# Mutating a minibinder against a DUF4996 domain-containing protein

The surface covered by this 65-residue minibinder consisted mostly of loops, mixing acidic and polar side chains with tryptophans, arginines and an aliphatic patch. It belonged to a DUF4996 domain-containing protein from Propionibacteriaceae, of which the sequence below may be one domain.

Target: MLGDTPHAATNALIHRLVAQAHPLVVSHGGVSVGVVPPNTSMAVRGALLSGADAVKIDVSSSTDHVFYAFHDGTEPELLGVEENIQTLPAATIAGLSYQQRNRPGHPARVERLASVLSDFRGKDVLFALDRSWWRWPTLLKVLDGLQMTEQCLLKVPAWEFSALGKLKAHKVKYPTLAICSTEEELHALPLHDPSINLVGVELIALDEDSAWFDPDVVDALRAESLLIWVNSETLTTGVPLFAGFDDEKALAHSPSAAWSQLLELGVDAIQTEYPWLLHELRRLRA

Starting binder: MTEEEKEKKLERFLRFLKKKGKIDKKNAKENGEDPISEDDENNIRYFMLENRGAYTLEELLELLK

Here is the predicted structure of the unmutated complex.
């Protein structure tokens, strides 16, 4: 497993989770049902109850550098405001509420990232922190204070060379996934550089012509002991993240037509909006 | 997305870029520190990636002016 020599203690939770189950079930933003919004502690609890091993959390920041669990750009739909959260001070964000159409009750608030994460300190759950790399190193210092290094899995596009340089400079070596769409991006990664704790790759494929469907490429990734992480979501524009082997196909046809195909390719982790269904598939295959 | 939804999303993004740019310049000037956010080009690149398939290259290149 990657990180065995210099990062083995930090990667211990990842090793345990991979040893316990295949694939890792990754919940996209947690389980948001009813009045429970995504990127909240309650959505994380829902994901854990659904069999998730990891939760992908979106990171945003206020103008005065407070970090929130929230996907910027979704404010009109989720909060009923036109302004992007990243143009607001923390005092203004504190006054916002999630819209709860036709469900009167106690409205949910946008939650601070540190609060969401610390609620699960010491639990067997990974947090994949997305949309965070442009916030380094300030965000990394906040994470250092949480003492949750083995639970915080950083995402970064392989082409973000400046962000990768900030990881090399930072003393605490968080487990990191590099997002790759091409073999060129993969080959540019600082493999076996102990200054970065690279534990895996998140692969993006527009269609089956992608290099990620070549068994020789997958075998090479496994020879490097990299975790292979894929998304079974689709962008809101309808563009697939892994060649149409996605949640929509799993629901409309069968898990065999979608998620099982990803497992046959040898992926280690599947990020889904339907963790309870992927978990059911995992149990039936065990 | 409908064409109307695409246009509204682009307009919100342009307002975001303008406002964020002013805030980042103010923070850098007053605090003498690196901004937390990326510059306009990086914000546009990220918008392109998340909205792949919705906008033409010409529409997005106008955002760099």
């Amino acid at each position: 497993m990657l990180g065995d020599t210099p990062h083995a203690a930090t990667n211990a939770l990842i090793h345990r989770l991979v040893a316990q189950a295949h694939p890792l079930v990754v919940s996209h933003g947690g389980v948001s049902v009813g009045v429970v919004p995504p990127n909240t502690s309650m959505a994380v609890r829902g994901a854990l109850l659904s069999g998730a091993d990891a939760v992908k959390i979106d990171v945003s920041s206020s103008t005065d550098h407070v970090f929130y669990a929230f996907h910027d750009g979704t404010e009109p739909e989720l909060l009923g405001v036109e302004e992007n959260i990243q143009t607001l001070p923390a005092a203004t964000i504190a006054g916002l509420s999630y819209q709860q159409r036709n469900r009167p009750g106690h409205p949910a608030r946008v939650e601070r990232l540190a609060s969401v994460l610390s609620d699960f300190r010491g639990k067997d759950v990974l947090f994949a922190l997305d949309r965070s790399w442009w916030r380094w190193p300030t965000l990394l210092k906040v994470l250092d204070g949480l003492q949750m290094t083995e639970q915080c899995l950083l995402k970064v596009p392989a082409w973000e060379f400046s962000a990768l340089g900030k990881l090399k400079a930072h003393k605490v070596k968080y487990p990191t996934l590099a997002i790759c769409s091409t073999e060129e991006e993969l080959h540019a990664l600082p493999l076996h550089d102990p200054s970065i704790n690279l534990v895996g790759v998140e692969l993006i494929a527009l269609d089956e012509d992608s290099a990620w469907f070549d068994p020789d490429v997958v075998d090479a990734l496994r020879a490097e002991s990299l975790l292979i992480w894929v998304n079974s979501e689709t962008l809101t524009t309808g563009v697939p993240l892994f060649a149409g082997f996605d949640d929509e196909k799993a629901l409309a046809h069968s898990p065999s037509a979608a998620w099982s195909q990803l497992l046959e390719l040898g992926v280690d982790a599947i990020q889904t909006e339907y963790p309870w269904l992927l978990h059911e598939l995992r149990r039936l295959r065990a | 997305m409908t064409e109307e939804e695409k246009e509204k999303k682009l307009e919100r993004f342009l307002r975001f870029l303008k406002k964020k740019g002013k805030i980042d310049k103010k923070n850098a000037k007053e605090n003498g520190e690196d901004p937390i956010s990326e510059d306009d080009e990086n914000n546009i690149r990220y918008f392109m990636l998340e909205n792949r398939g919705a906008y033409t290259l010409e529409e997005l290149l106008e955002l760099l002016k």

The binder's first helix lay along the target's Glu82, Glu83, Asn84, Gln86 and Thr87. Its second helix faced target residues Arg131, Trp133, Trp134 and Trp159, and the following loop reached the target's Leu206 and Val239.

Binding was never measured; every structure and outcome here was a computed prediction. Each variant was made from the running best, initially the starting design, and compared with it. Mutations were carried forward only when a variant became the new running best.

## 1. G53E

Binder Gly53, in the loop after the second helix, only grazed the target's Val239. Introducing G53E gave a large decline in predicted binding. The model could no longer place the binder with confidence. The loop may have needed glycine's small size or backbone freedom, and a carboxylate would have been a poor neighbour for valine.

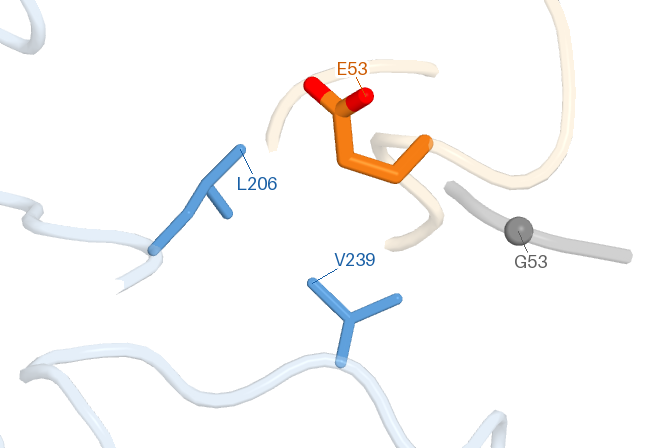
G53E near target Leu206 and Val239, with the old residue in gray, the new one in orange and the target's residues in blue. Dashes in these pictures mark polar contacts in a single prediction; some don't hold up in repeat predictions, and the text doesn't count them.

## 2. S37G and E38A

In the loop between the binder's first two helices, Ser37 brushed target Arg135 and Glu38 rested against target Trp134. According to the model, S37G with E38A probably impaired binding severely. Neither new residue held a contact, and the binder shifted, bringing its Glu33 against the target's Arg135 and Pro137. Lost packing or a floppier loop could have been responsible, but the two mutations were not separated.

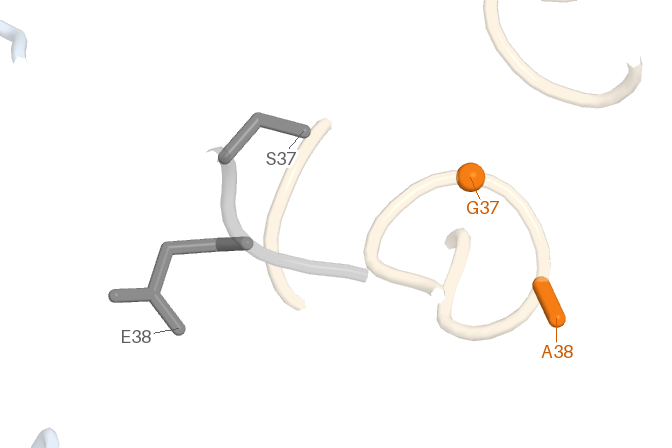
S37G and E38A, with the old binder laid onto the new pose and no target residue near enough to draw.

## 3. R52E

Binder Arg52 lay against the target's Leu206 and Val239, while its backbone hydrogen-bonded to Thr237. When R52E was introduced, predicted binding weakened greatly, and no reliable arrangement of the complex emerged. Arginine's long hydrocarbon stem can cover nonpolar groups while its charge stays in water. The shorter glutamate perhaps could not do both.

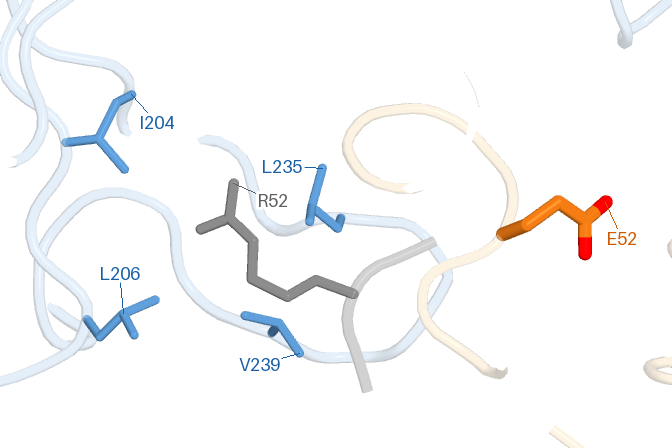
R52E laid onto the earlier design's pose, beside target Ile204, Leu206, Leu235 and Val239.

## 4. K19Q and Y46A

Binder Lys19 formed a salt bridge with target Glu83 and leaned on Thr87. Binder Tyr46 hydrogen-bonded to target Arg131 and packed against it, Trp133 and Trp134. Introducing K19Q and Y46A produced essentially no shift in predicted binding, and the running best stood.

Gln19 scarcely reached Thr87, while Ala46 still touched Trp134. The binder's Arg52 lost its backbone hydrogen bond, but its Met1, Lys9 and Phe16 gained contacts with target Thr237, Thr236 and Gln86, respectively. These gains may have offset the losses.

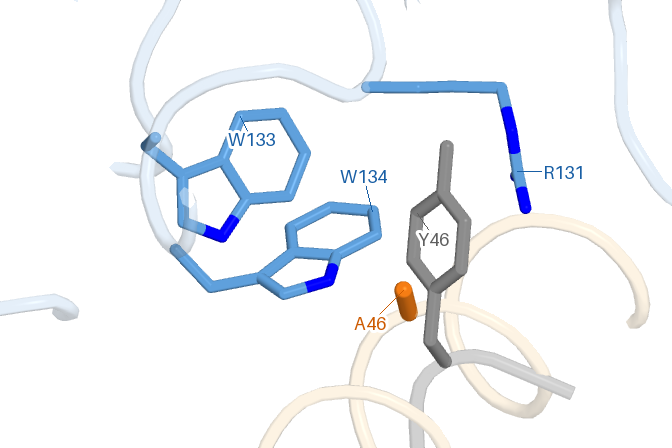
Y46A beside target Arg131, Trp133 and Trp134.

## 5. K19M

This variant changed only the binder lysine that met target Glu83 and Thr87. Judging by the prediction, K19M probably impaired binding. Methionine kept the Thr87 contact without the salt bridge, and binder Lys20 left target Gln86. The lost charge was a plausible cost, but the previous variant had tolerated it, so glutamine's polarity or the accompanying changes may have compensated there.

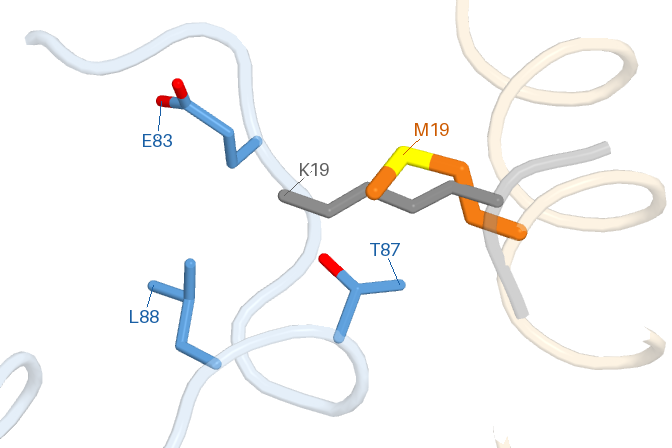
K19M beside target Glu83, Thr87 and Leu88.

## 6. L49K and R52S

The binder's Leu49 sat against target Trp159, and its Arg52 covered target Leu206 and Val239 and bonded to Thr237. Once L49K and R52S were introduced, modelled binding weakened sharply. The binder's position became uncertain. Adding charge at one hydrophobic contact and shortening the side chain at another could each have hurt.

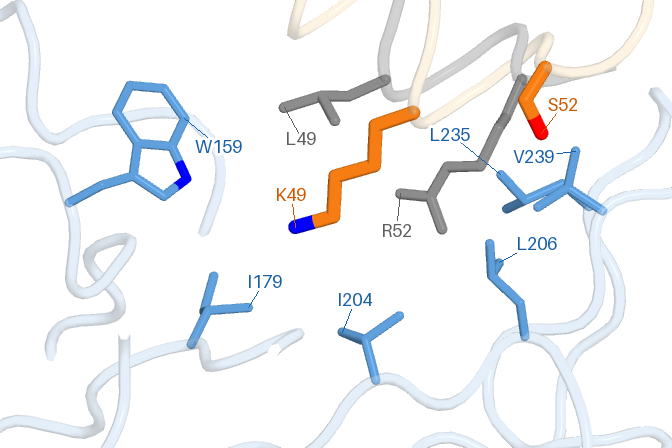
L49K and R52S among target Trp159, Ile179, Ile204, Leu206, Leu235 and Val239.

## 7. G21A and S37T

Gly21, in the binder's first helix, had no lasting target contact, and its loop residue Ser37 only skimmed target Arg135. Introducing G21A and S37T left predicted binding about the same, and neither was kept. Neither new side chain engaged the target, as might be expected of modest changes outside the main interface.

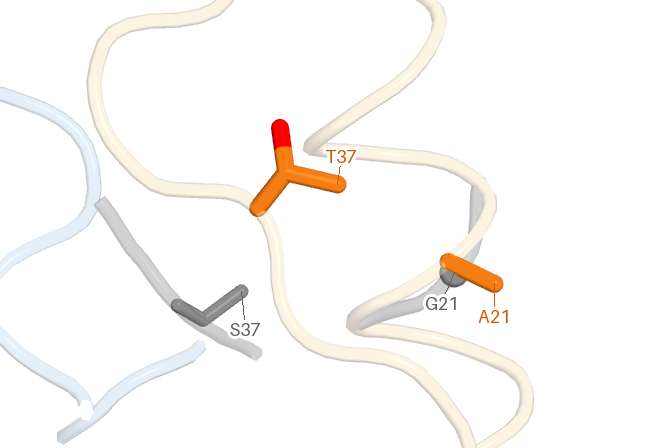
G21A and S37T, with the old binder laid onto the new pose and no target residue within drawing range.

## 8. R12G

Arg12, in the binder's first helix, packed against target Pro76 and formed a salt bridge with Glu82. In the model, R12G probably impaired binding. Glycine made neither contact, and new links from binder Lys19, Glu33 and Glu38 to target Thr87, His65 and Lys166, respectively, apparently fell short of compensating. Glycine may also have loosened the helix.

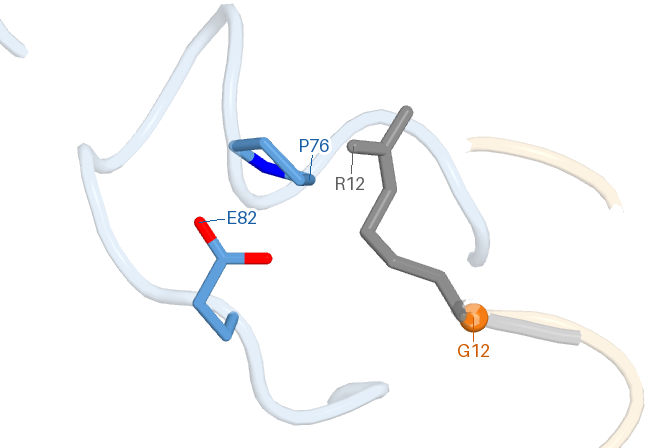
R12G beside target Pro76 and Glu82.

## 9. F16L

One helical turn along, binder Phe16 rested on the target's Asn84 and Thr87. When F16L was introduced, predicted binding became far weaker, with no dependable placement of the binder. Leucine is also hydrophobic and suits helices, so the size and flat face of the phenyl ring were probably what mattered.

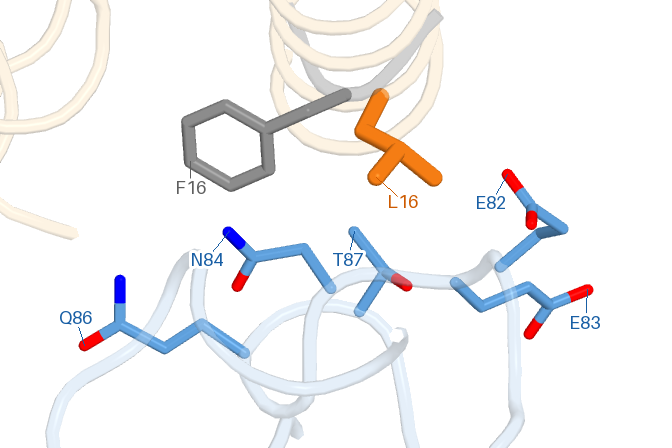
F16L laid onto the earlier design's pose, near target Glu82, Glu83, Asn84, Gln86 and Thr87.

## 10. R15Q and K19L

Binder Arg15 and Lys19 formed salt bridges with target Glu82 and Glu83, respectively, and the lysine also touched Thr87. Introducing R15Q and K19L brought a steep decline in computed binding.

Both bridges disappeared, as did the contact between binder Lys20 and target Gln86, although Leu19 stayed on Thr87. The binder's Lys9 and Arg12 found extra polar partners. Removing two positive charges opposite an acidic patch likely outweighed those gains.

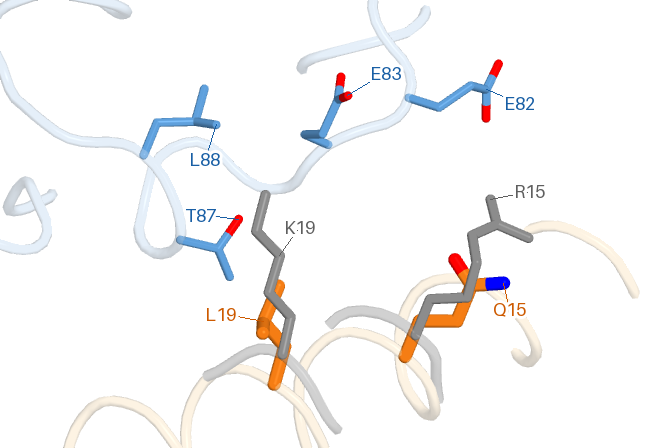
R15Q and K19L beside target Glu82, Glu83, Thr87 and Leu88.

## 11. F16P and G53A

Binder Phe16 lay on target Asn84 and Thr87, while binder Gly53 just reached target Val239. Together, F16P and G53A were predicted to impair binding severely. The modelled complex was too uncertain to read for contacts. Proline removed the ring and probably disrupted the helix, though a cost from Ala53 could not be excluded.

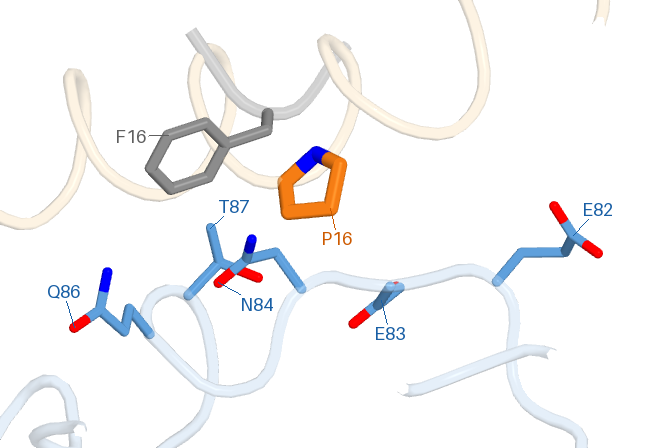
F16P laid onto the earlier design's pose, near target Glu82, Glu83, Asn84, Gln86 and Thr87.

## 12. E33D

Glu33, in the binder's connecting loop, had no persistent contact with the target. When E33D shortened it by one methylene group, predicted binding weakened greatly. The model found no convincing position for the binder, and the contacts did not explain why.

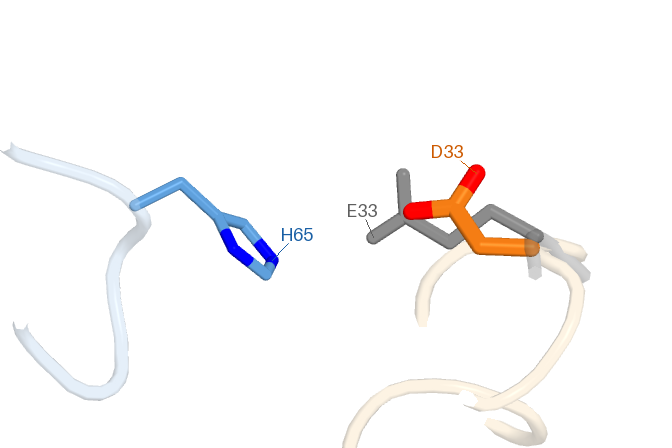
E33D near target His65.

## 13. K19N and E33V

Binder Lys19 engaged target Glu83 and Thr87, whereas binder Glu33 had no regular partner on the target. Introducing K19N and E33V led to a large decline in predicted binding and left the docking uncertain. Single mutations at both positions had already fared poorly, so either could have contributed.

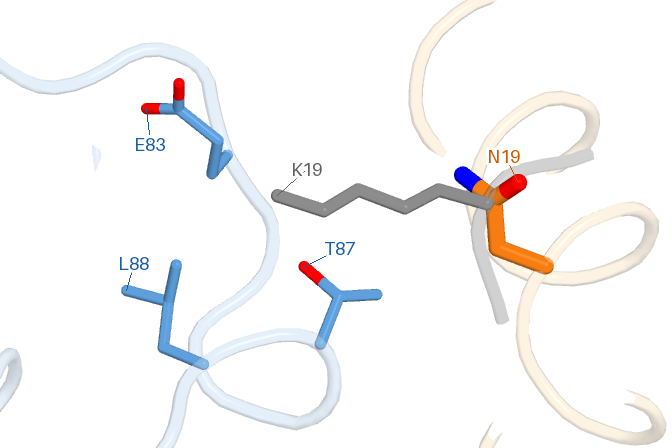
K19N beside target Glu83, Thr87 and Leu88.

## 14. F16Y and L49P

The binder's Phe16 contacted target Asn84 and Thr87, and its Leu49 contacted target Trp159. By the model's estimate, F16Y with L49P probably impaired binding heavily. No trustworthy pose resulted. Proline within a helix was an obvious suspect because it lacks a backbone amide hydrogen, but the effect of tyrosine's extra hydroxyl was not isolated.

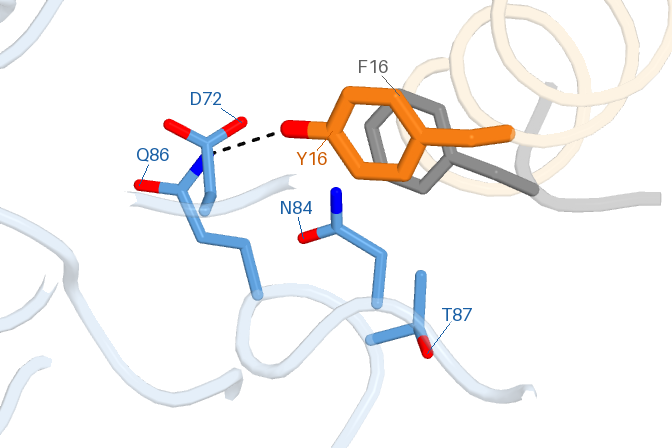
F16Y near target Asp72, Asn84, Gln86 and Thr87.

## 15. N43R

Asn43, in the binder's second helix, made only glancing contact with target Trp134. When N43R was introduced, predicted binding improved, and this variant became the running best.

Arg43 packed against Trp134, despite approaching the like charge of target Arg135. Elsewhere, binder Asp24 formed a salt bridge with Arg135, binder Asn42 met target Trp159, and binder Lys9 hydrogen-bonded to target Thr236. The binder's Lys20 and Tyr46 stopped packing against target Gln86 and Arg131, respectively. Arginine's reach and flat, charged tip suit tryptophan rings, which may explain the net gain.

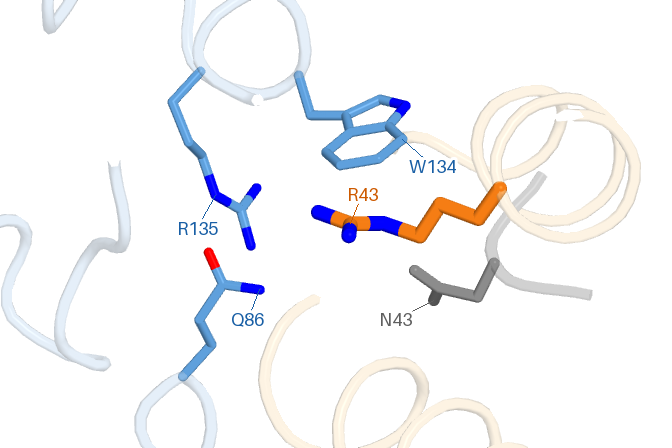
N43R beside target Gln86, Trp134 and Arg135.

## 16. N27Q and N42S

In the running best, now carrying N43R, binder Asn27 hydrogen-bonded to the backbone of target Thr63. Binder Asn42 touched target Trp159 and Glu160, hydrogen-bonding to the latter. Introducing N27Q and N42S gave an improvement in predicted binding, and both were carried forward.

Gln27 preserved the Thr63 bond, Ser42 hydrogen-bonded to both Trp134 and Glu160 of the target, and binder Tyr46 gained a hydrogen bond to target Asp130. A compact hydroxyl that can both donate and accept may have suited the site, but neither mutation was tested alone.

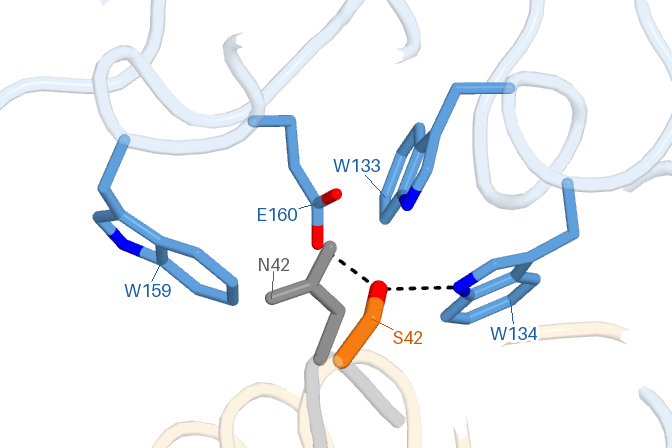
N42S among target Trp133, Trp134, Trp159 and Glu160.

## 17. D24R and L49F

Binder Asp24 paired with target Arg135, and binder Leu49 now rested on target Ile204. In the prediction, D24R with L49F probably impaired binding, so neither was kept.

Arg24 held no target contact, while Phe49 reached both Trp159 and Ile204. Binder Arg45 traded its packing against target Trp159 for a salt bridge with Glu160, and binder Lys20 and Arg43 no longer sat close to Arg135. Losing the Asp24 bridge or accommodating a bulkier ring could have outweighed the gains.

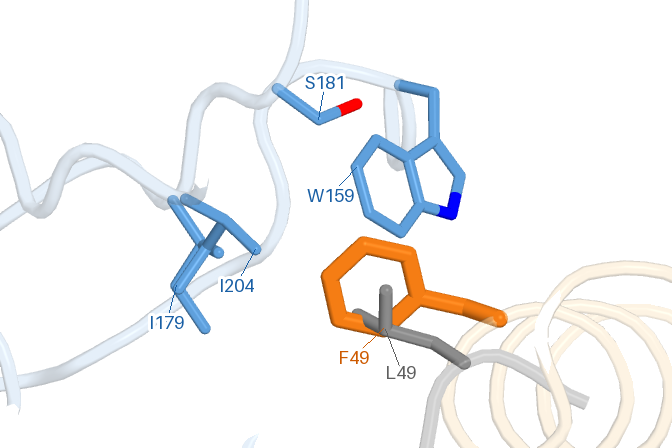
L49F among target Trp159, Ile179, Ser181 and Ile204.

## The final design and what the target wanted

The best design overall carried N27Q, N42S and N43R. It was predicted to bind far better than the start, with a confidently modelled interface.

Final binder: MTEEEKEKKLERFLRFLKKKGKIDKKQAKENGEDPISEDDESRIRYFMLENRGAYTLEELLELLK

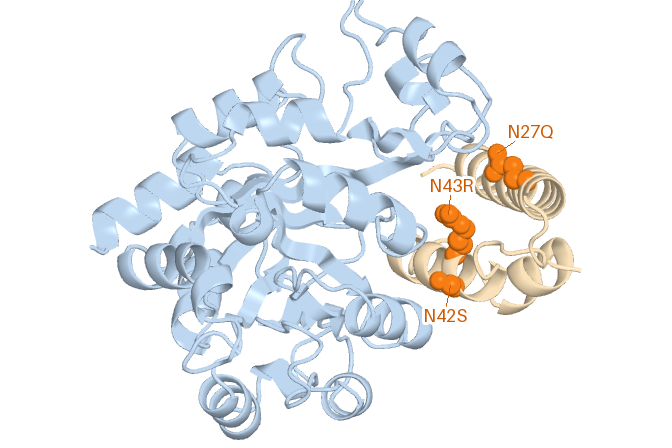
The whole final complex, with the target in pale blue, the binder in pale orange and the side chains that differ from the start as orange spheres.

On the binder's first helix, the predictions favored positive side chains at positions 12, 15 and 19, facing target Glu82 and Glu83, and phenylalanine at 16, over target Asn84, Gln86 and Thr87. The favored design also had aspartate at 24 for target Arg135 and glutamine at 27 for the backbone of target Thr63.

On the second helix, they favored arginine at 43 against target Trp134 and, in combination with Gln27, serine at 42 between target Trp134 and Glu160. Binder Leu49 and Arg52 covered the target's Ile204 and Val239. Binder Tyr46 contacted the tryptophans but was replaceable in one paired variant, while binder Glu50, bonded to target His71 and Arg131, went untested.

The predictions argued against swapping the first helix's interface charges for nonpolar residues, losing the ring at 16, placing glutamate at 52 or 53 and, less directly, putting proline in either helix. They also favored leaving the connecting loop alone, since even a conservative mutation at binder Glu33, which had no steady target contact, was very costly.